# Side-chain substitutions in a nanobody against a bifunctional nuclease family protein

The surface covered by the nanobody comprised a stretch of β-strand near the target's N-terminus, a neighbouring helix with the loop after it, and a second helix near the C-terminus. The target was a bifunctional nuclease family protein from an Elusimicrobiota bacterium, and the sequence may represent one domain of it. All structures and binding effects were predicted computationally, and none was measured.

Target: MAVETRIYSLANVGGQAVLVLEEVNGPRLLPVWIGLYEGGSIGMALAGQKFPRPLTHDLLLDALEKLGATLDKVVITELKDSTFFAEVHLARPVGPLVLDARPSDSIALAVRRNRPIFVAEAVFEACPPLLKPISDEEVEDFKKKLDTMTPEDFFRDLKKKGDAPGDSGSDAP

Starting nanobody (VHH): QVQLQESGGGLVQPGGSLRLSCAASGTYLGIVDAGWYRQAPGKERELVASIDGLGGKKYAESVEGRFTISRDNVKNTLYLQMNSLKPEDTAMYYCRDEFTGSWGQGTQVTVSS

Predicted structure:
């Protein structure tokens, strides 16, 4: 089961981009550490910025469309060894096709075509809980957490629960 | 290719008001941290006001209560409303997209009796 999300915020923390997704119909947040370039690509797409030459994400969509595939949705499917995995779901007349992708690239594509971004329930369940702030106090606490949040700190409790030793899967650059 | 274009500076008497604007392209100010900085001649550039992706605002002590940062996500524009201006506020004012670290070209504010 997967839930629909949208982009909540994008921050540069210590030279690393943190993209925060929010549930469309729920209180949960998911922080995803991505590369600064991919974060910039997402920001440009949200701004509706058009350029004389296609950027890589634009070129990829153009290529897929010229080959008869259209973007249906993207799904963050799994958190494994501190690495998020995503899928790009494509519709074709001959049947659907699914591509493996980094969350950053999948989201950059989804934004460009106004397609939904899903997060599998298992991904939320594998993460420490992070909820949308409602009160002024909660907003302040969330801002402090976000400003100091690192992948290592966020996933620390998973390692303490007897999971395999933390071989780092780099989630970002 | 982030572009930030400041406007709204000028010459004003003490106690007056100005509204600075920063129009953005190549970045979406609605979800990123952004800020206004100023630099007086012979001084280092300093943060004046910031707004984060959640809408939280911070101000330098010297301007708190007199300046207001805001943004219009439809126009992708950051604003700084400056009231009760003092000669000490004289500086070049810069807009910054904190996600990319990009700066605008600046707009001059001069407060002179």
């Amino acid at each position: 089961m997967a839930v629909e999300t949208r982009i909540y915020s994008l921050a540069n923390v210590g030279g690393q981009a943190v993209l925060v997704l929010e549930e469309v119909n729920g209180p949960r947040l998911l922080p995803v550490w991505i590369g600064l370039y991919e974060g910039g690509s997402i920001g440009m797409a949200l701004a509706g910025q058009k350029f004389p030459r296609p950027l890589t994400h634009d070129l990829l969509l153009d290529a897929l469309e010229k080959l008869g595939a259209t973007l249906d949705k993207v799904v963050i499917t799994e958190l494994k060894d501190s690495t998020f995995f995503a899928e790009v779901h494509l519709a074709r007349p001959v049947g659907p096709l699914v591509l493996d992708a980094r969350p950053s690239d999948s989201i950059a594509l989804a934004v460009r075509r106004n397609r939904p971004i899903f997060v599998a329930e298992a991904v939320f369940e594998a993460c420490p809980p992070l909820l949308k702030p409602i009160s002024d106090e909660e907003v302040e606490d969330f801002k402090k957490k976000l400003d100091t949040m690192t992948p290592e700190d966020f996933f620390r409790d998973l390692k303490k629960k007897g999971d395999a030793p933390g071989d780092s899967g780099s989630d970002a650059p | 290719q982030v572009q930030l274009q400041e406007s709204g500076g000028g010459l004003v008497q003490p106690g007056g008001s100005l509204r600075l604007s920063c129009a953005a392209s190549g970045t979406y100010l609605g979800i990123v941290d952004a800020g206004w900085y100023r630099q007086a001649p012979g001084k280092e550039r300093e943060l004046v006001a910031s707004i984060d992706g959640l809408g939280g605002k911070k101000y330098a002590e010297s301007v708190e209560g007199r300046f207001t940062i805001s943004r219009d996500n439809v126009k992708n524009t950051l604003y700084l409303q400056m009231n009760s201006l003092k000669p000490e506020d004289t500086a070049m004012y810069y807009c910054r997209d904190e996600f990319t670290g990009s700066w605008g070209q600046g707009t001059q504010v001069t407060v002179s009796s």

Residues were numbered sequentially along each chain, without an antibody numbering scheme. In the starting model, the binder's CDR1 lay against the strand and the nearby helix, CDR2 reached from the strand to the C-terminal helix, and CDR3 touched the strand around target N12. Each design carried one substitution in the binder and was compared with the reference, the best design up to that point.

## 1. V32W

The V32W design was predicted to bind more weakly than the reference. In CDR1, V32 had packed against L10 of the target strand, whereas the tryptophan variant could not be placed on the target with confidence. Both side chains are hydrophobic, so the likely difficulty was fitting a large indole into a space suited to valine.

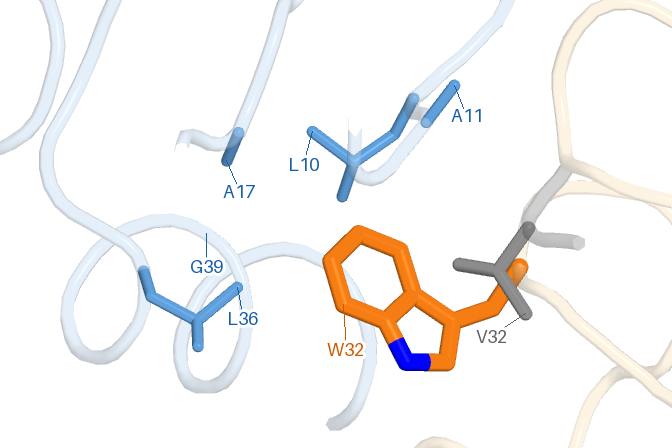
V32W near target L10, A11, A17, L36 and G39, with the old side chain in gray, the new one in orange and target residues in blue. Dashes in these pictures mark polar contacts in a single prediction; the description keeps to bonds found in a majority of the models.

## 2. G56N

G56N, in CDR2, was predicted to weaken binding greatly. The glycine had only grazed target K143, and no reliable complex emerged with asparagine. So slight a contact did not explain the loss. Glycine tolerates backbone angles that other residues disfavor, and the loop may have depended on that freedom.

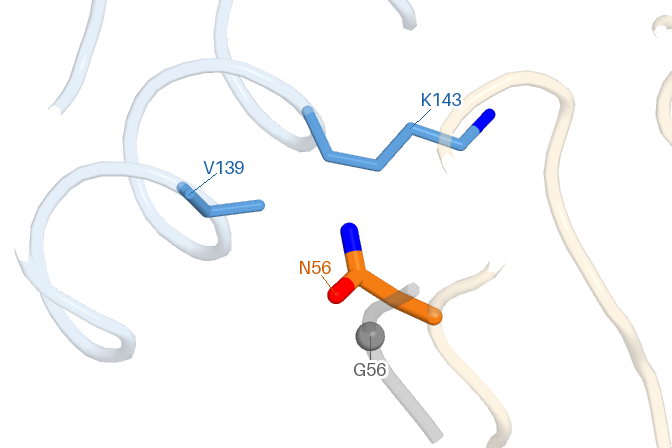
G56N beside target V139 and K143.

## 3. F99N

With F99N in CDR3, the design ranked lower. F99 had rested on target L10, A11, N12, A17, L36 and G39, and made a backbone hydrogen bond to N12. The variant's position on the target was uncertain. A small polar amide was probably a poor replacement for a phenyl ring on this mostly nonpolar patch.

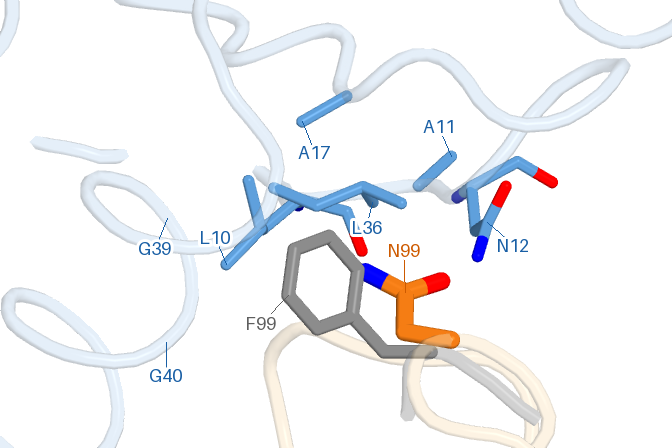
F99N laid onto the earlier design's pose, among target L10, A11, N12, A17 and L36.

## 4. I31L

I31L was expected to give a weaker binder. In CDR1, I31 had contacted target S9, L10 and L46, while its backbone hydrogen-bonded to that of L10. Leucine yielded no dependable binding mode despite its similar size and hydrophobicity. Branching at the β-carbon favors an extended backbone, so isoleucine may have both fitted the site and supported the pairing with the strand.

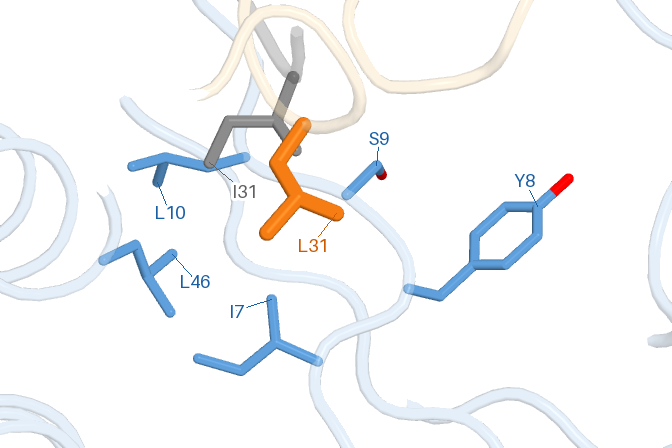
I31L with target I7, Y8, S9, L10 and L46.

## 5. Y28A

The Y28A design was less likely to bind, by the model. This CDR1 tyrosine had lain against L46 and A47 of the target helix, and with alanine the arrangement of the complex was unresolved. A methyl group was presumably too short to reach and cover that surface.

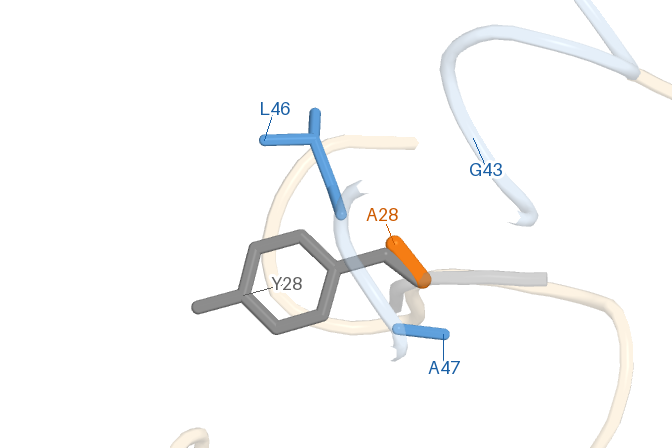
Y28A superimposed on the earlier design's pose, next to target G43, L46 and A47.

## 6. F99T

F99T ranked below the reference. No trustworthy model showed what became of the contacts between F99 and the target patch around L10, A17 and L36. Threonine, like asparagine, is small and polar, and probably left much of the patch uncovered.

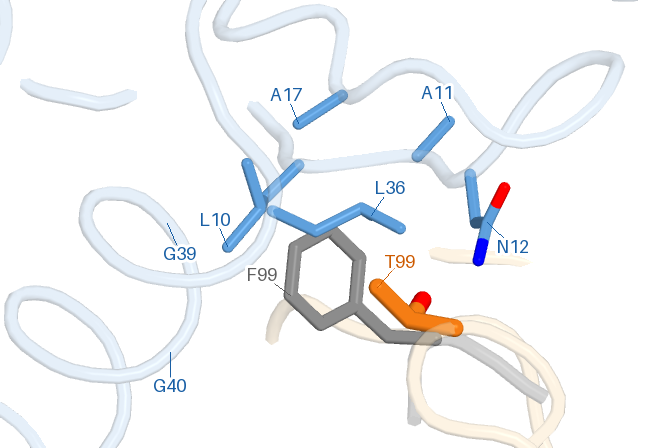
F99T placed on the earlier design's pose, with target L10, A11, N12, A17 and L36.

## 7. F99V

Weaker binding was predicted for F99V. Valine kept the position nonpolar, yet the well-defined complex seen with phenylalanine was again lost. Polarity alone therefore seemed not to account for the earlier results at this position. Spanning target L10, A17 and L36 appeared to require a broader side chain.

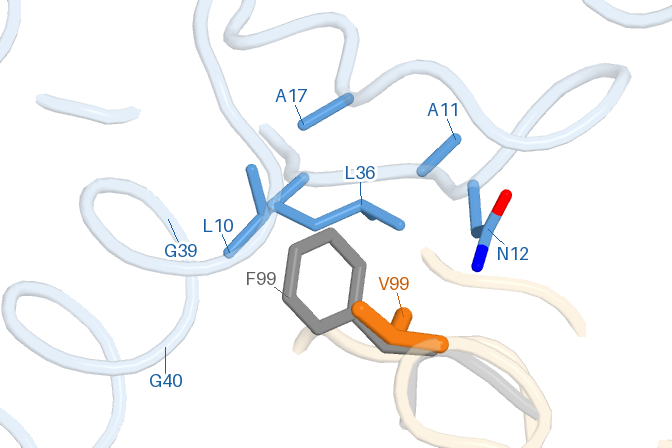
F99V overlaid on the earlier design's pose, facing target L10, A11, N12, A17 and L36.

## 8. Y28W

The Y28W design was expected to be a weaker binder than the reference. Tyrosine had covered target L46 and A47, but tryptophan gave no convincing placement. Aromatic character was apparently insufficient, perhaps because the wide, rigid indole could not settle against the helix.

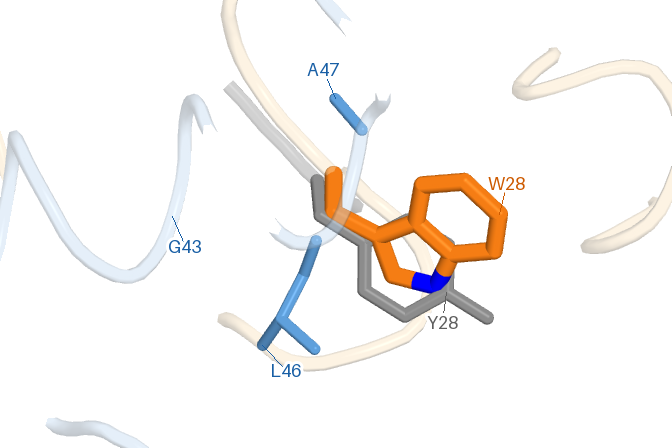
Y28W laid onto the earlier design's pose, beside target G43, L46 and A47.

## 9. Y28I

Y28I also ranked lower. The model could not position this variant reliably, leaving no evidence that the contacts with target L46 and A47 survived. Isoleucine is chemically compatible with both, but its shorter, branched side chain may have lacked the necessary reach.

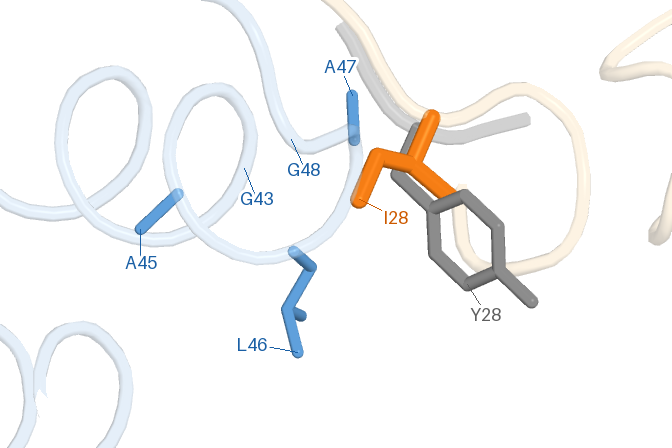
Y28I set on the earlier design's pose, near target G43, A45, L46, A47 and G48.

## 10. Y28R

Y28R ranked about level with the reference. Arginine retained the contact with target L46 but not A47, and the binder shifted. Binder T27 now touched A47, I31 touched Y8, and L54 touched A11. In exchange, I31 stopped packing against target S9 and L10, and G26 lost its backbone hydrogen bond to target Q49.

The long, flexible arginine side chain may have supplied the reach of tyrosine without the width of tryptophan, with gains and losses elsewhere roughly cancelling. The substitution was not retained, and the starting design remained the reference.

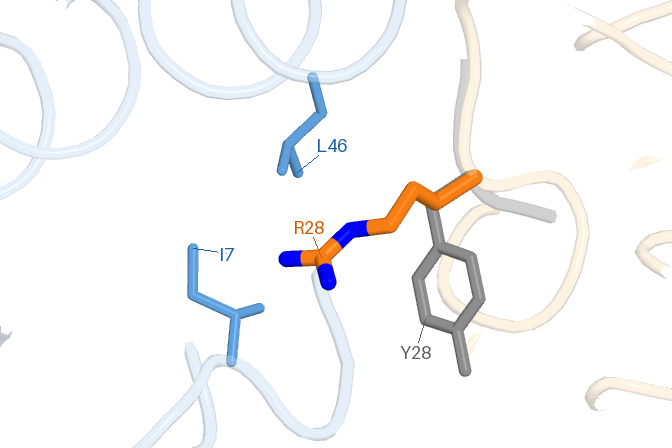
Y28R with target I7 and L46, showing the old binder laid onto the new pose.

## 11. D52F

The D52F design was predicted to bind much more tightly. In CDR2, D52 had packed against target K143 and formed a salt bridge with it. Phenylalanine gave up the charge pair, stayed against K143 and added a contact with V139 on the same helix. Nearby, binder L54 gained a backbone hydrogen bond to target Y8.

Exposed salt bridges often contribute little because water competes for both charges. Covering V139 and the hydrocarbon portion of the lysine was plausibly worth more. This design became the reference.

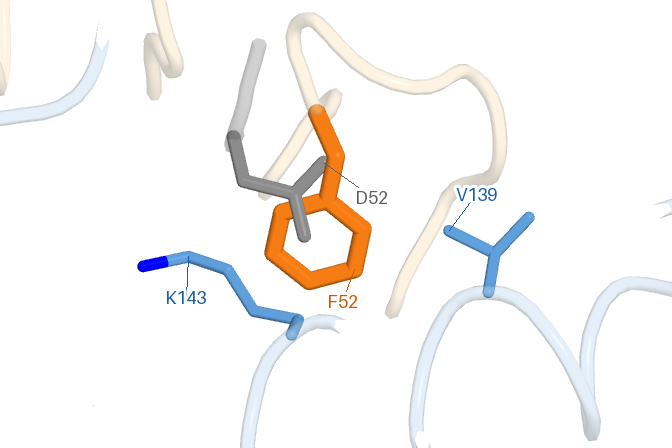
D52F against target V139 and K143.

## 12. G101E

Added to the D52F design, G101E was predicted to strengthen binding. This CDR3 glycine had no consistent contact with the target, and glutamate only brushed target N12. The contacts did not explain the gain, although replacing glycine might have reduced the loop's flexibility. The reference now carried D52F and G101E.

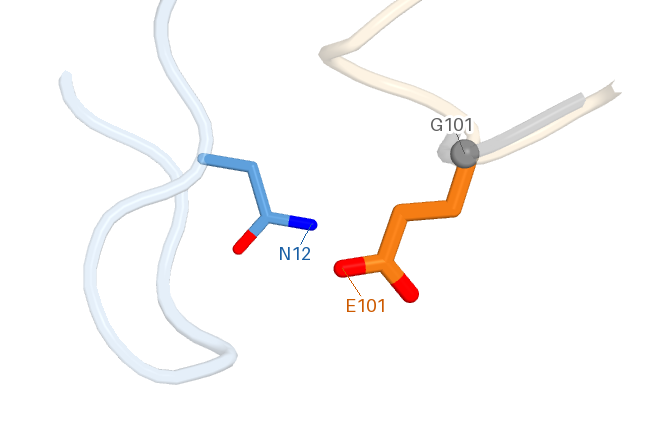
G101E near target N12.

## 13. G53L

G53L ranked far below the new reference. In CDR2, G53 had lightly touched target Y8 and S9, and with leucine no credible complex was obtained. There may have been no room for a bulky side chain so close to the strand, or the loop may have needed a conformation accessible to glycine.

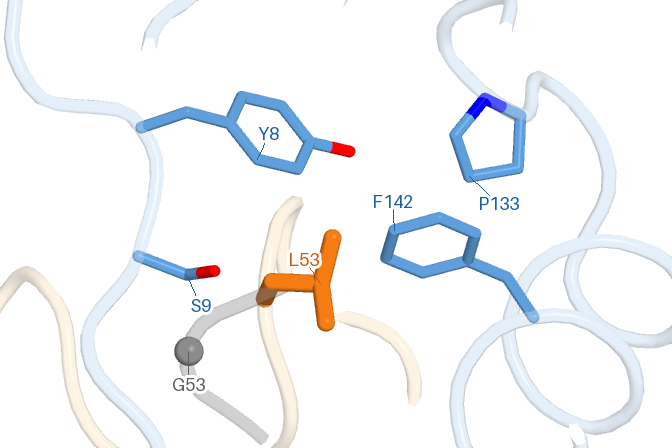
G53L with target Y8, S9, P133 and F142.

## 14. F99W

The F99W design was much less likely to bind, by the model. Where phenylalanine had fitted among target L10, A11, N12, A17, L36 and G39, tryptophan left the binding mode undetermined. Together with the three smaller replacements, this suggested a site of restricted size that a phenyl ring filled and an indole overfilled.

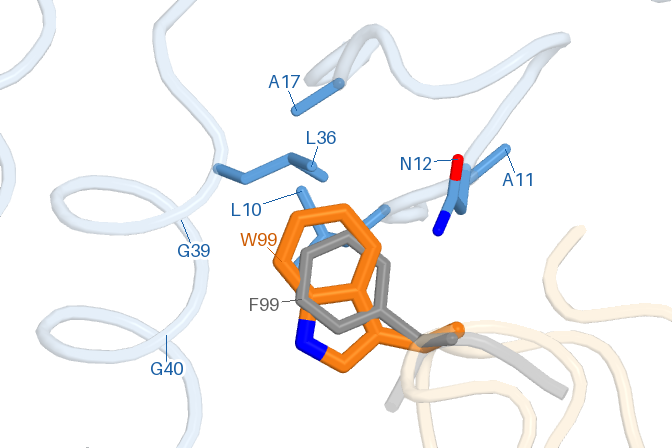
F99W among target L10, A11, N12, A17, L36 and G39.

## 15. G26S

A large loss in binding was predicted for G26S. The backbone of G26, in CDR1, had hydrogen-bonded to target Q49, and the serine variant had no well-supported placement. Serine could in principle make the same bond, which the level-ranking Y28R design had in any case lacked. A change in loop conformation or local crowding thus seemed more likely than the loss of that bond alone.

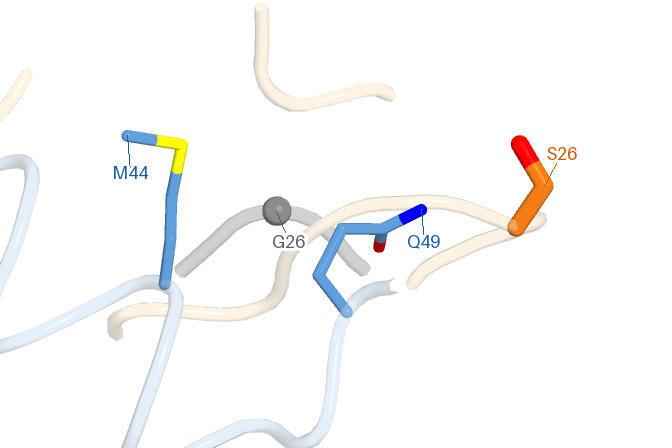
G26S superimposed on the earlier design's pose, near target M44 and Q49.

## 16. L54F

L54F was expected to produce a stronger binder. In the reference, this CDR2 leucine had contacted target Y8, S9, F142 and K143, with a backbone hydrogen bond to Y8. Phenylalanine kept the packing against Y8, F142 and K143 and extended it to P133 and V139, while losing the S9 contact and the hydrogen bond. Elsewhere, binder Y28 gained a contact with target G43, and binder D33 came close to the like-charged target D147.

The larger ring probably filled this aromatic and aliphatic hollow well enough to outweigh the lost bond and any repulsion. The substitution was retained.

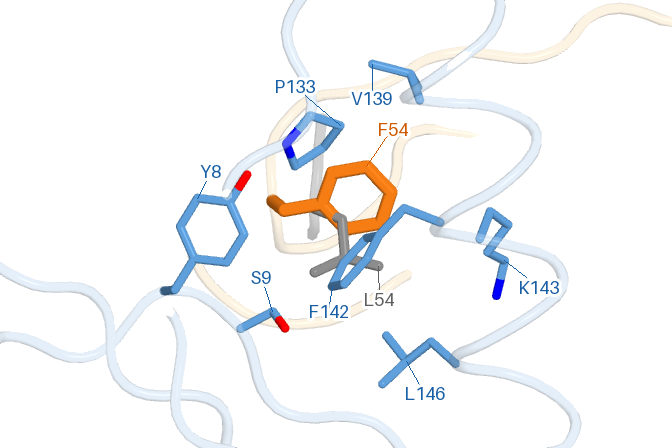
L54F surrounded by target Y8, S9, P133, V139, F142, K143 and L146.

## The final design and its interface

The best design combined D52F, L54F and G101E. It ranked far above the starting nanobody, and its interface was predicted with confidence. In this model, binder D33 formed a salt bridge with target K143, although it also remained near D147.

Final nanobody: QVQLQESGGGLVQPGGSLRLSCAASGTYLGIVDAGWYRQAPGKERELVASIFGFGGKKYAESVEGRFTISRDNVKNTLYLQMNSLKPEDTAMYYCRDEFTESWGQGTQVTVSS

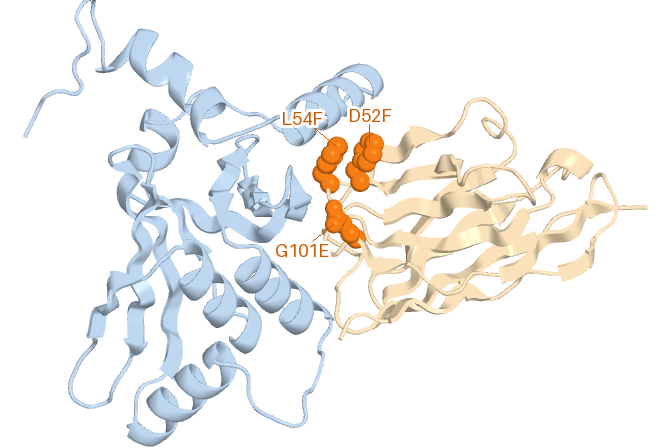
The whole final complex, with the target in pale blue, the binder in pale orange and side chains that differ from the start as orange spheres.

Along the target strand, the predictions favored a close match in shape. Binder I31 paired its backbone with target L10, V32 packed against the same leucine, and F99 covered the patch formed by L10, A11, N12, A17, L36 and G39. Every replacement at these positions ranked lower, whether smaller, larger or isomeric. Against target L46 and A47, binder position 28 appeared to need a long side chain of moderate width, with tyrosine and arginine ranking alike.

Around the C-terminal helix, the predictions favored more aromatic surface: phenylalanine at binder position 52 against target V139 and K143, and at position 54 between target Y8, P133 and F142. Glutamate was preferred to glycine at binder position 101, for reasons that remained unclear. The changes to avoid, by the model, were tryptophan at binder positions 28, 32 and 99, short side chains at 28 and 99, and replacement of G26, G53 or G56, where each substitution tested was predicted to weaken binding greatly.